Substitutions in an antibody Fv directed at a BON domain-containing protein

The target was a BON domain-containing protein from Pirellulaceae, possibly a single domain of it: MISSSMKDIRSRVVTALAASSNPRLRFIQVELDEEHENTVCLSGRVASFYQKQLAQELVRSIDSDVEVRNDLRVDDSTW

The starting Fv, numbered sequentially along each chain, was: VH: QVQLVQSGAEVKKPGASVKVSCKAFGYTFTDSIIHWVRQAPGQGLEWVGWIIGHVGYTNYAQKFQGRVTMTRDTSISTAYMELSRLRSDDTAVYYCARDTPEPLAFDIWGQGTMVTVSS VL: DIQMTQSPSSVSASVGDRVTIACRASESVDNYLNWYQQRPGKAPQLLIYAASTLQSGVPSRFSGSGSGTDFTLTINSLQPEDFATYYCQQSSGAPFTFGGGTKLEIK

All structures and effects on binding were computed from models, and none was measured.

Step 1 introduced heavy-chain D99E into CDR-H3 of the starting Fv, the initial template. The aspartate formed a salt bridge with target R26 and lay against target F27. The variant's predicted grip on the target tightened, and it became the template. Glutamate kept both interactions, and heavy-chain H54 gained contact with target E31. The extra methylene may have let the carboxylate meet the arginine at a better distance.

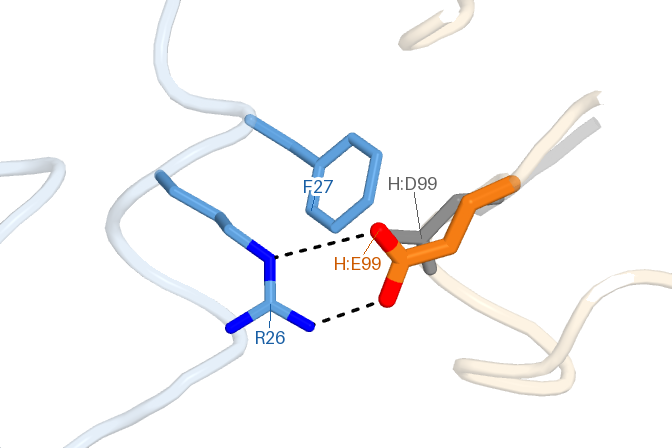
Heavy-chain D99E beside target R26 and F27, with the old side chain in gray, the new one in orange and target residues in blue. Here and below, any dashes link polar atoms that lie close in one sampled model; the discussion ignores those that don't recur across predictions.

Step 2, heavy-chain E99Y, replaced the glutamate that now paired with target R26 and touched F27. The variant was predicted to bind far less avidly than the template and was dropped. It could not be placed reliably on the target. Tyrosine removed the negative charge and added a bulky ring, either of which could have disturbed the site around R26.

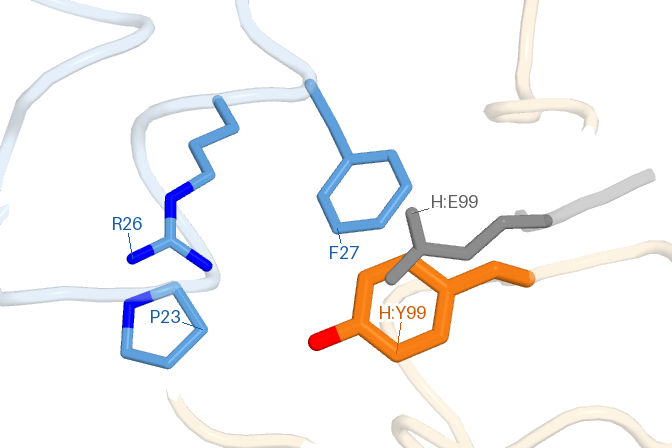
Heavy-chain E99Y with target P23, R26 and F27.

Step 3 combined heavy-chain P101L and L104I in CDR-H3. The proline rested against target R24 and F27, and the leucine against target P23 and F27. The pair was predicted to be strongly affinity-reducing and was set aside. No dependable binding geometry emerged. Losing the proline's rigidity or adding a β-branched side chain might have reshaped the loop, but these effects were not separated.

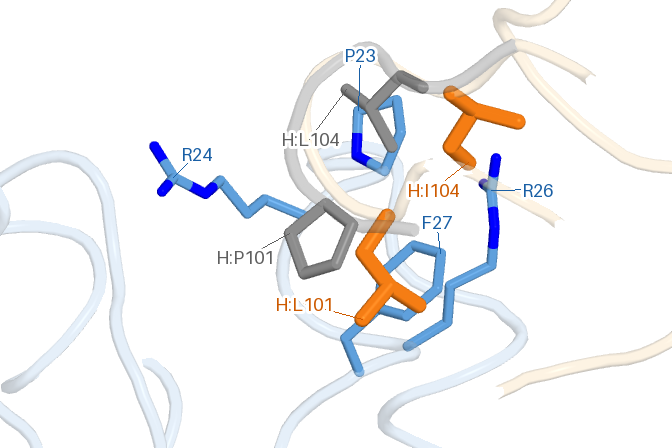
Heavy-chain P101L and L104I, superimposed on the template's pose, with target P23, R24, R26 and F27.

Step 4 made heavy-chain L104E alone, at the leucine contacting target P23 and F27. The modelled grip loosened, and leucine was retained. Glutamate formed a salt bridge with target R24 but gave up both nonpolar contacts, and the backbone of light-chain S91 lost a hydrogen bond to target R26. The new ion pair apparently did not repay these losses.

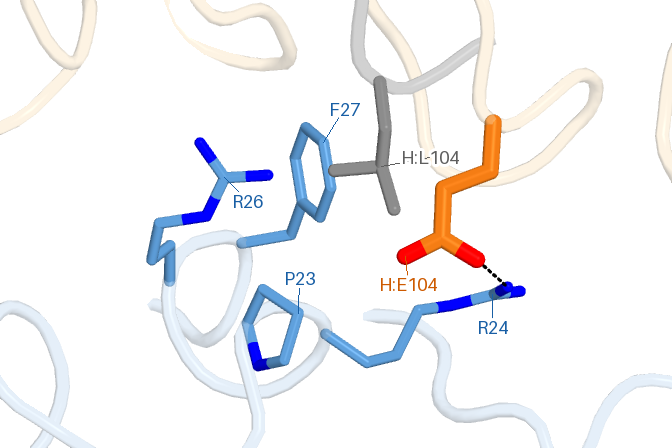
Heavy-chain L104E with target P23, R24, R26 and F27.

Step 5 introduced light-chain S92L in CDR-L3, where serine only grazed target P23 and R26. The variant was expected to bind more avidly than the template and replaced it. Leucine settled against P23, and its backbone formed a hydrogen bond to R26. The gain may have come from a better-placed backbone as much as from the added nonpolar contact.

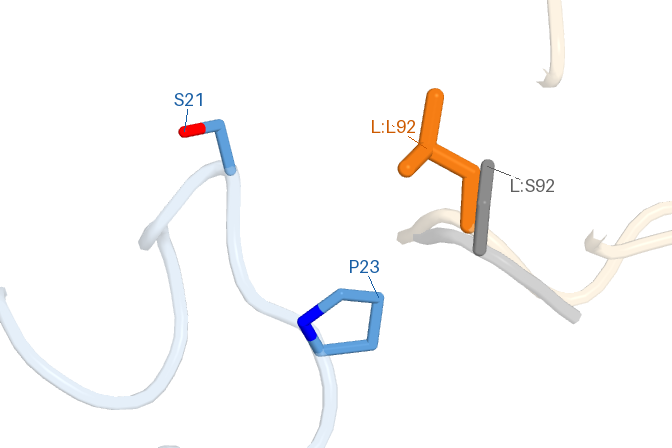
Light-chain S92L near target S21 and P23.

Step 6 paired heavy-chain V55A in CDR-H2 with heavy-chain L104M. In this template, the valine touched target V14, and the leucine touched target P23, R24 and F27. The pair was predicted to be affinity-enhancing, and both substitutions were carried forward. Each new residue kept the same partners, so the contacts did not explain the gain, and neither substitution could be credited alone.

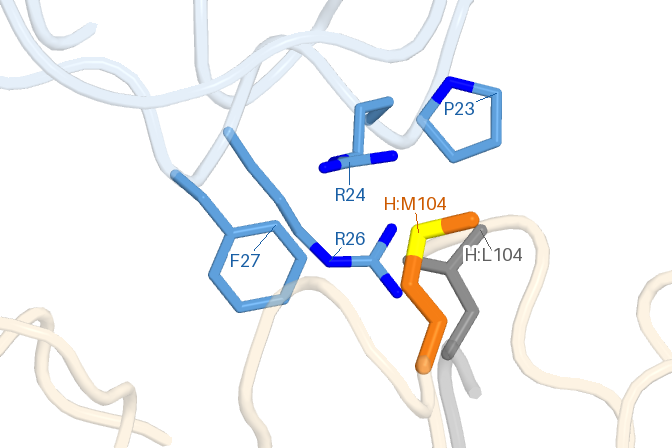
Heavy-chain L104M with target P23, R24, R26 and F27.

Step 7 combined heavy-chain H54Y with the reversion M104L. The CDR-H2 histidine lay against target Q29 and hydrogen-bonded to the backbone of V30 in the same strand, while the methionine covered target P23, R24 and F27. The predicted grip neither tightened nor loosened, and the template stood. Tyrosine reproduced both histidine interactions, suggesting that another polar aromatic could serve, whereas leucine no longer reached R24. Elsewhere, heavy-chain D31 lost its hydrogen bond to target Q29, heavy-chain A55 left target V14, and heavy-chain Y57 traded target T15 for S11.

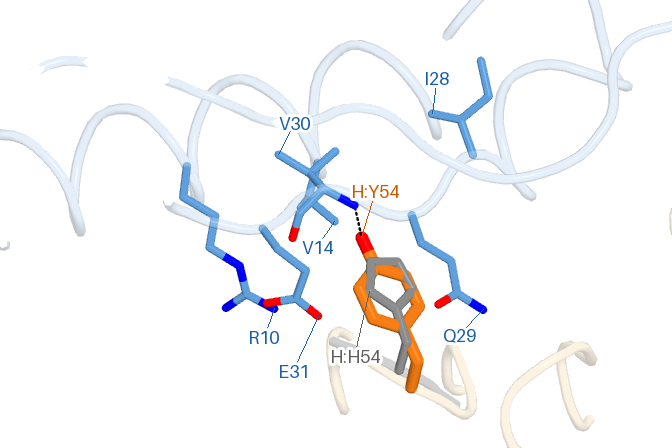
Heavy-chain H54Y with target R10, V14 and I28 through E31.

Step 8 introduced heavy-chain G53P in CDR-H2 and P103T in CDR-H3. Neither original residue made lasting contact with the target. The variant was predicted to bind more avidly and became the template. The new residues made no lasting contact either, so any benefit was presumably indirect. Proline might have stiffened CDR-H2, or threonine relaxed CDR-H3, but their separate contributions were unknown.

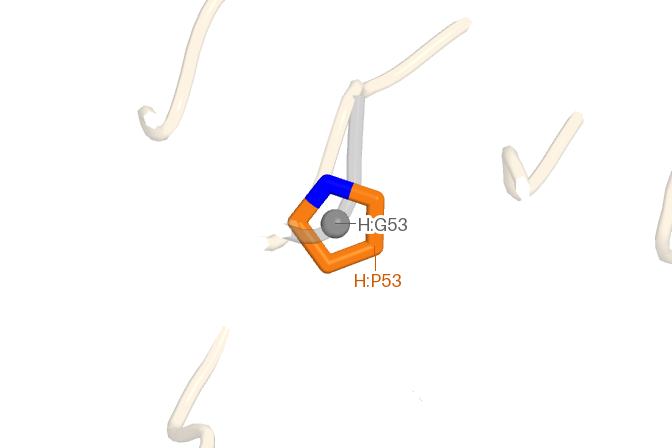
Heavy-chain G53P, with no target residue near enough to be drawn.

Step 9, heavy-chain H54L, replaced the histidine that contacted target Q29 and bonded to the V30 backbone. The substitution was computed to be strongly affinity-reducing and was not kept. Leucine still touched Q29, but its side chain could form no hydrogen bond. This probably left a polar backbone group on the target strand without its partner.

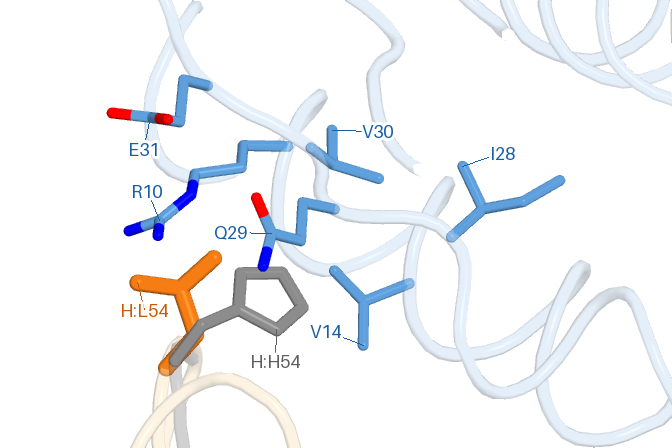
Heavy-chain H54L with target R10, V14 and I28 through E31.

Step 10 combined heavy-chain E99K and T100M. The glutamate paired with target R26 and touched F27, which the threonine only brushed. The predicted grip loosened greatly, and the template was unchanged. The models gave no reliable complex. Repulsion between lysine and R26 was a plausible cause, although this step did not isolate it from the methionine.

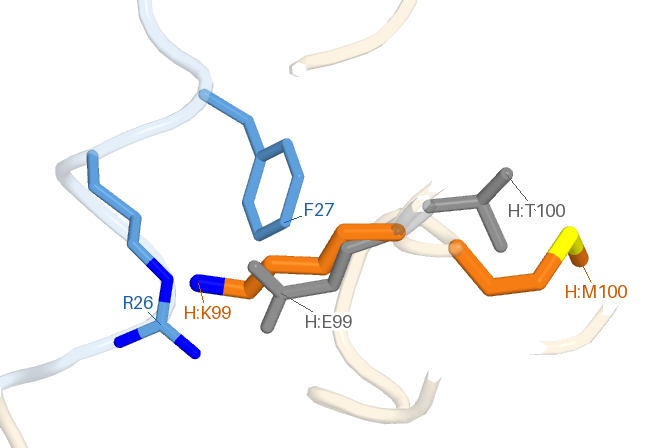
Heavy-chain E99K and T100M, superimposed on the template's pose, with target R26 and F27.

Step 11 paired heavy-chain W50F in CDR-H2 with light-chain S91R in CDR-L3. The tryptophan lay against target A18 and R26, and the serine's backbone bonded to R26. The variant was expected to bind far less avidly than the template and was dropped. Phenylalanine made no lasting contact, arginine only skimmed target P23 and R26, and light-chain L92 lost its hold on both. The smaller ring, the added positive charge or both may have disrupted the surroundings of R26.

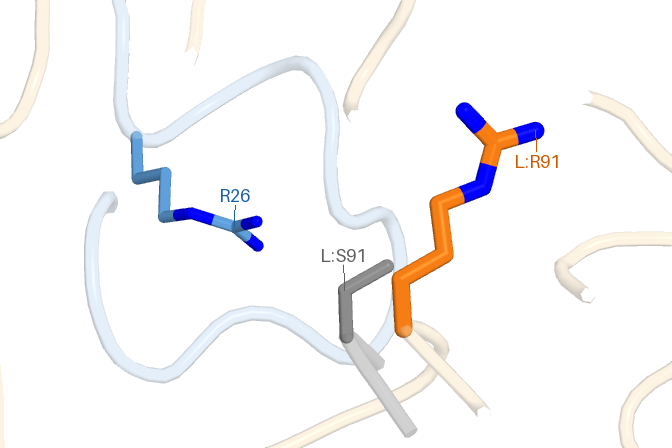
Light-chain S91R beside target R26.

Step 12 combined heavy-chain P101Q with light-chain L92I. The proline contacted target R24 and F27, while the leucine touched target P23 and bonded through its backbone to R26. The pair was predicted to be affinity-neutral and was not adopted. Glutamine touched target F27 and R45, with hydrogen bonds from its backbone to R24 and from its side chain to the R45 backbone. Isoleucine kept the R26 bond but lost P23. The added hydrogen bonds may merely have replaced bonds to water.

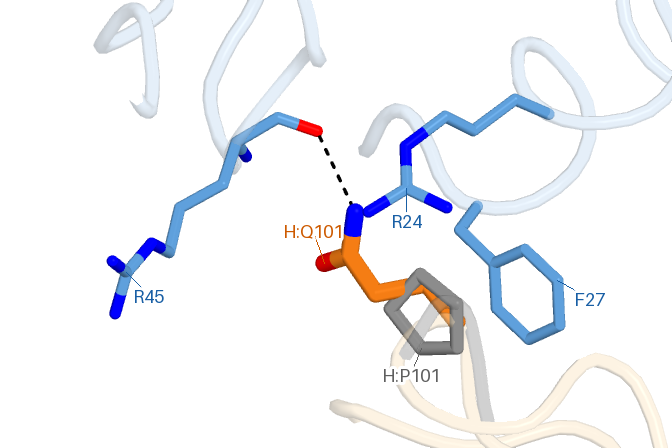
Heavy-chain P101Q with target R24, F27 and R45.

Step 13 introduced heavy-chain I33F in CDR-H1 together with heavy-chain P101I. The original isoleucine rested on target R26 and F27, and the proline on target R24 and F27. The modelled grip loosened, and neither substitution was kept. Both positions retained their partners, but heavy-chain W50 lost target R26 and heavy-chain Y57 lost target A18. Added bulk at either position may have pushed the target away from these neighbors.

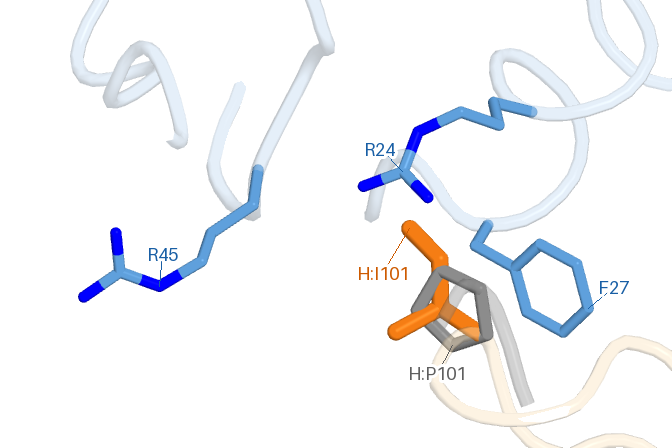
Heavy-chain P101I with target R24, F27 and R45.

Step 14 made light-chain L92I alone, at the leucine that touched target P23 and bonded to R26. The variant was predicted to bind about as well as the template, which was retained. Isoleucine again preserved the backbone hydrogen bond without the P23 contact, suggesting that this bond mattered more than the exact shape of the side chain.

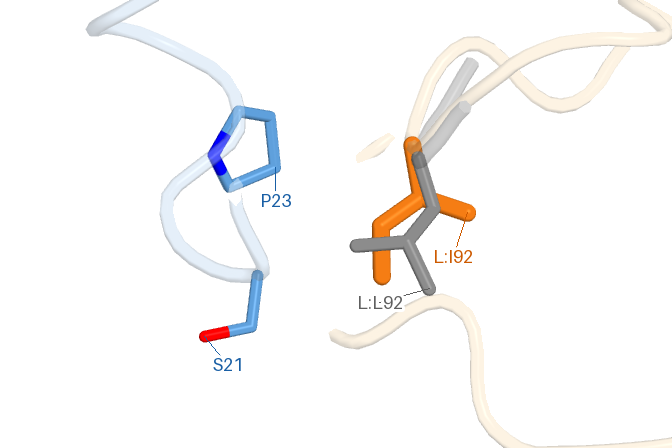
Light-chain L92I near target S21 and P23.

Step 15 paired heavy-chain H54I and P101V. The histidine engaged target Q29 and the V30 backbone, and the proline met target R24 and F27. The pair was computed to be strongly affinity-reducing and was set aside. Valine kept the proline's contacts. Isoleucine touched target Q29 and E31 and bonded through its backbone to target R10, but the V30 bond was absent. That loss echoed step 9, though a cost from valine could not be excluded.

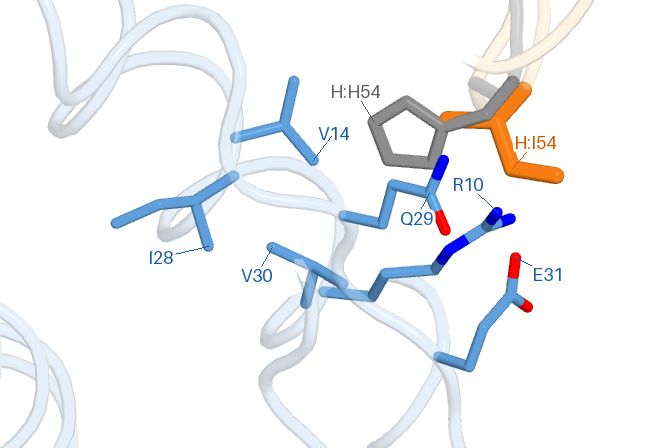
Heavy-chain H54I with target R10, V14 and I28 through E31.

Step 16 combined light-chain Y32L in CDR-L1 and F96L in CDR-L3, replacing rings that touched target P23 and R26, respectively. The predicted grip was essentially unchanged, and the template stood. Light-chain L32 still met P23, whereas L96 scarcely reached R26. Heavy-chain W50 also lost target A18, and heavy-chain P101 lost target R24. Neither light-chain ring appeared essential.

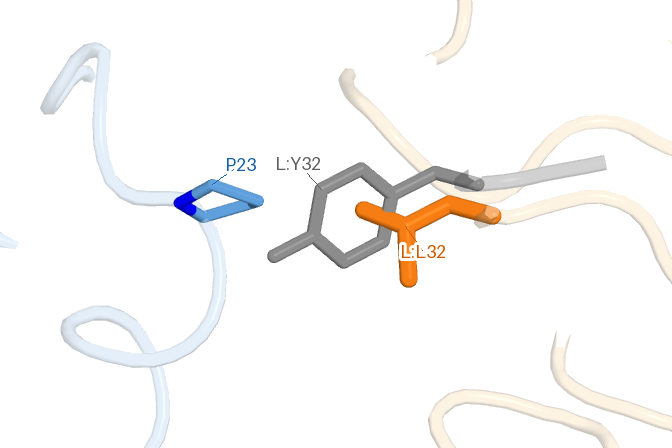
Light-chain Y32L beside target P23.

Step 17, heavy-chain A55K, replaced the alanine resting against V14 on a target helix. The variant was expected to bind far less avidly than the template and was dropped. Lysine formed a salt bridge with target E31 but came close to the positive charge of target R10. Heavy-chain H54 shifted its hydrogen bond from the target V30 backbone to E31, and heavy-chain Y57 moved from target T15 and A18 to S11. Repulsion and these rearrangements probably outweighed the salt bridge.

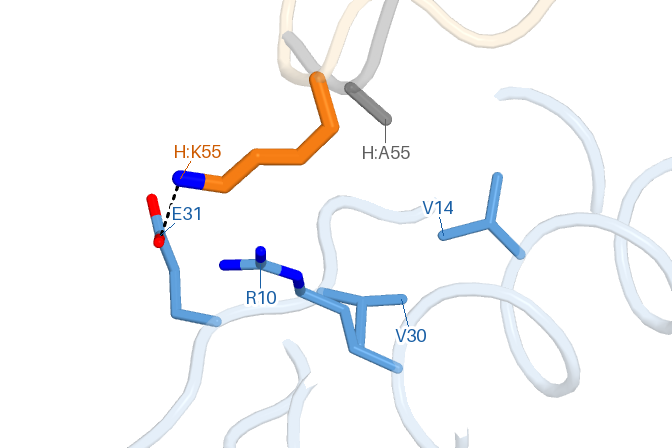
Heavy-chain A55K with target R10, V14, V30 and E31.

Step 18 made heavy-chain E99K alone, at the glutamate that paired with target R26 and touched F27. It was predicted to be strongly affinity-reducing and was not kept. No trustworthy placement on the target was found. Lysine thus sufficed for a large loss without the T100M of step 10, consistent with R26 needing an acidic partner.

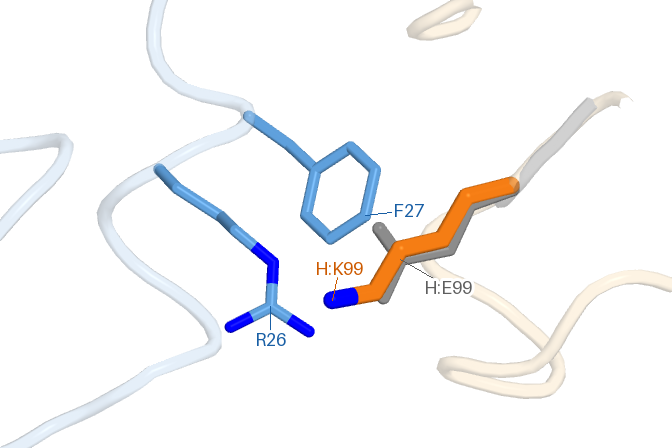
Heavy-chain E99K, superimposed on the template's pose, with target R26 and F27.

The best design was the template from step 8, carrying heavy-chain G53P, V55A, D99E, P103T and L104M with light-chain S92L. It was predicted to bind far better than the starting Fv, and its interface was modelled with confidence. Its sequence was: VH: QVQLVQSGAEVKKPGASVKVSCKAFGYTFTDSIIHWVRQAPGQGLEWVGWIIPHAGYTNYAQKFQGRVTMTRDTSISTAYMELSRLRSDDTAVYYCARETPETMAFDIWGQGTMVTVSS VL: DIQMTQSPSSVSASVGDRVTIACRASESVDNYLNWYQQRPGKAPQLLIYAASTLQSGVPSRFSGSGSGTDFTLTINSLQPEDFATYYCQQSLGAPFTFGGGTKLEIK

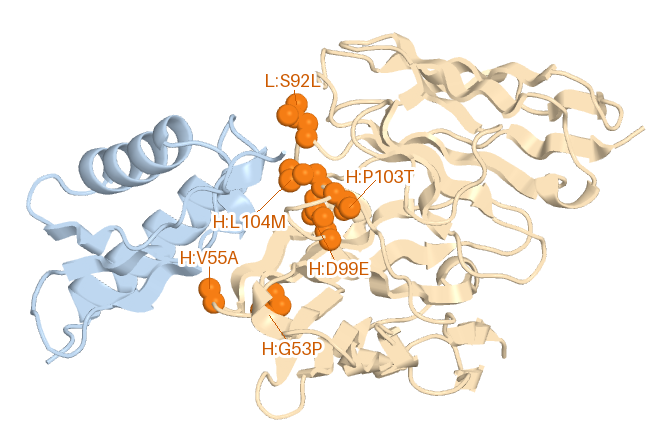
The whole final complex, with the target in pale blue, the binder in pale orange and side chains that differ from the start as orange spheres.

Overall, the predictions favored a binder that surrounded target R26 and covered the neighboring P23 and F27. This called for an acid at heavy-chain 99, preferably glutamate, and a nonpolar methionine or leucine at heavy-chain 104. Heavy-chain I33, W50 and P101 lined the site, although each was varied only in pairs. Light-chain S91 and a leucine or isoleucine at light-chain 92 supplied backbone hydrogen bonds to R26. Along the target strand, the predictions favored a hydrogen-bonding aromatic at heavy-chain 54 for the V30 backbone, with a small uncharged residue at heavy-chain 55 against target V14. Heavy-chain T30 and D31 bonded to target Q29 and heavy-chain Y57 covered the adjacent helix, but none of these was varied.

The predictions disfavored lysine or tyrosine at heavy-chain 99, aliphatic residues at 54, lysine at 55 and glutamate at 104, as well as heavy-chain W50F with light-chain S91R and the heavy-chain pairs I33F with P101I and P101L with L104I. New salt bridges did not raise predicted affinity where they came at the cost of existing packing and hydrogen bonds.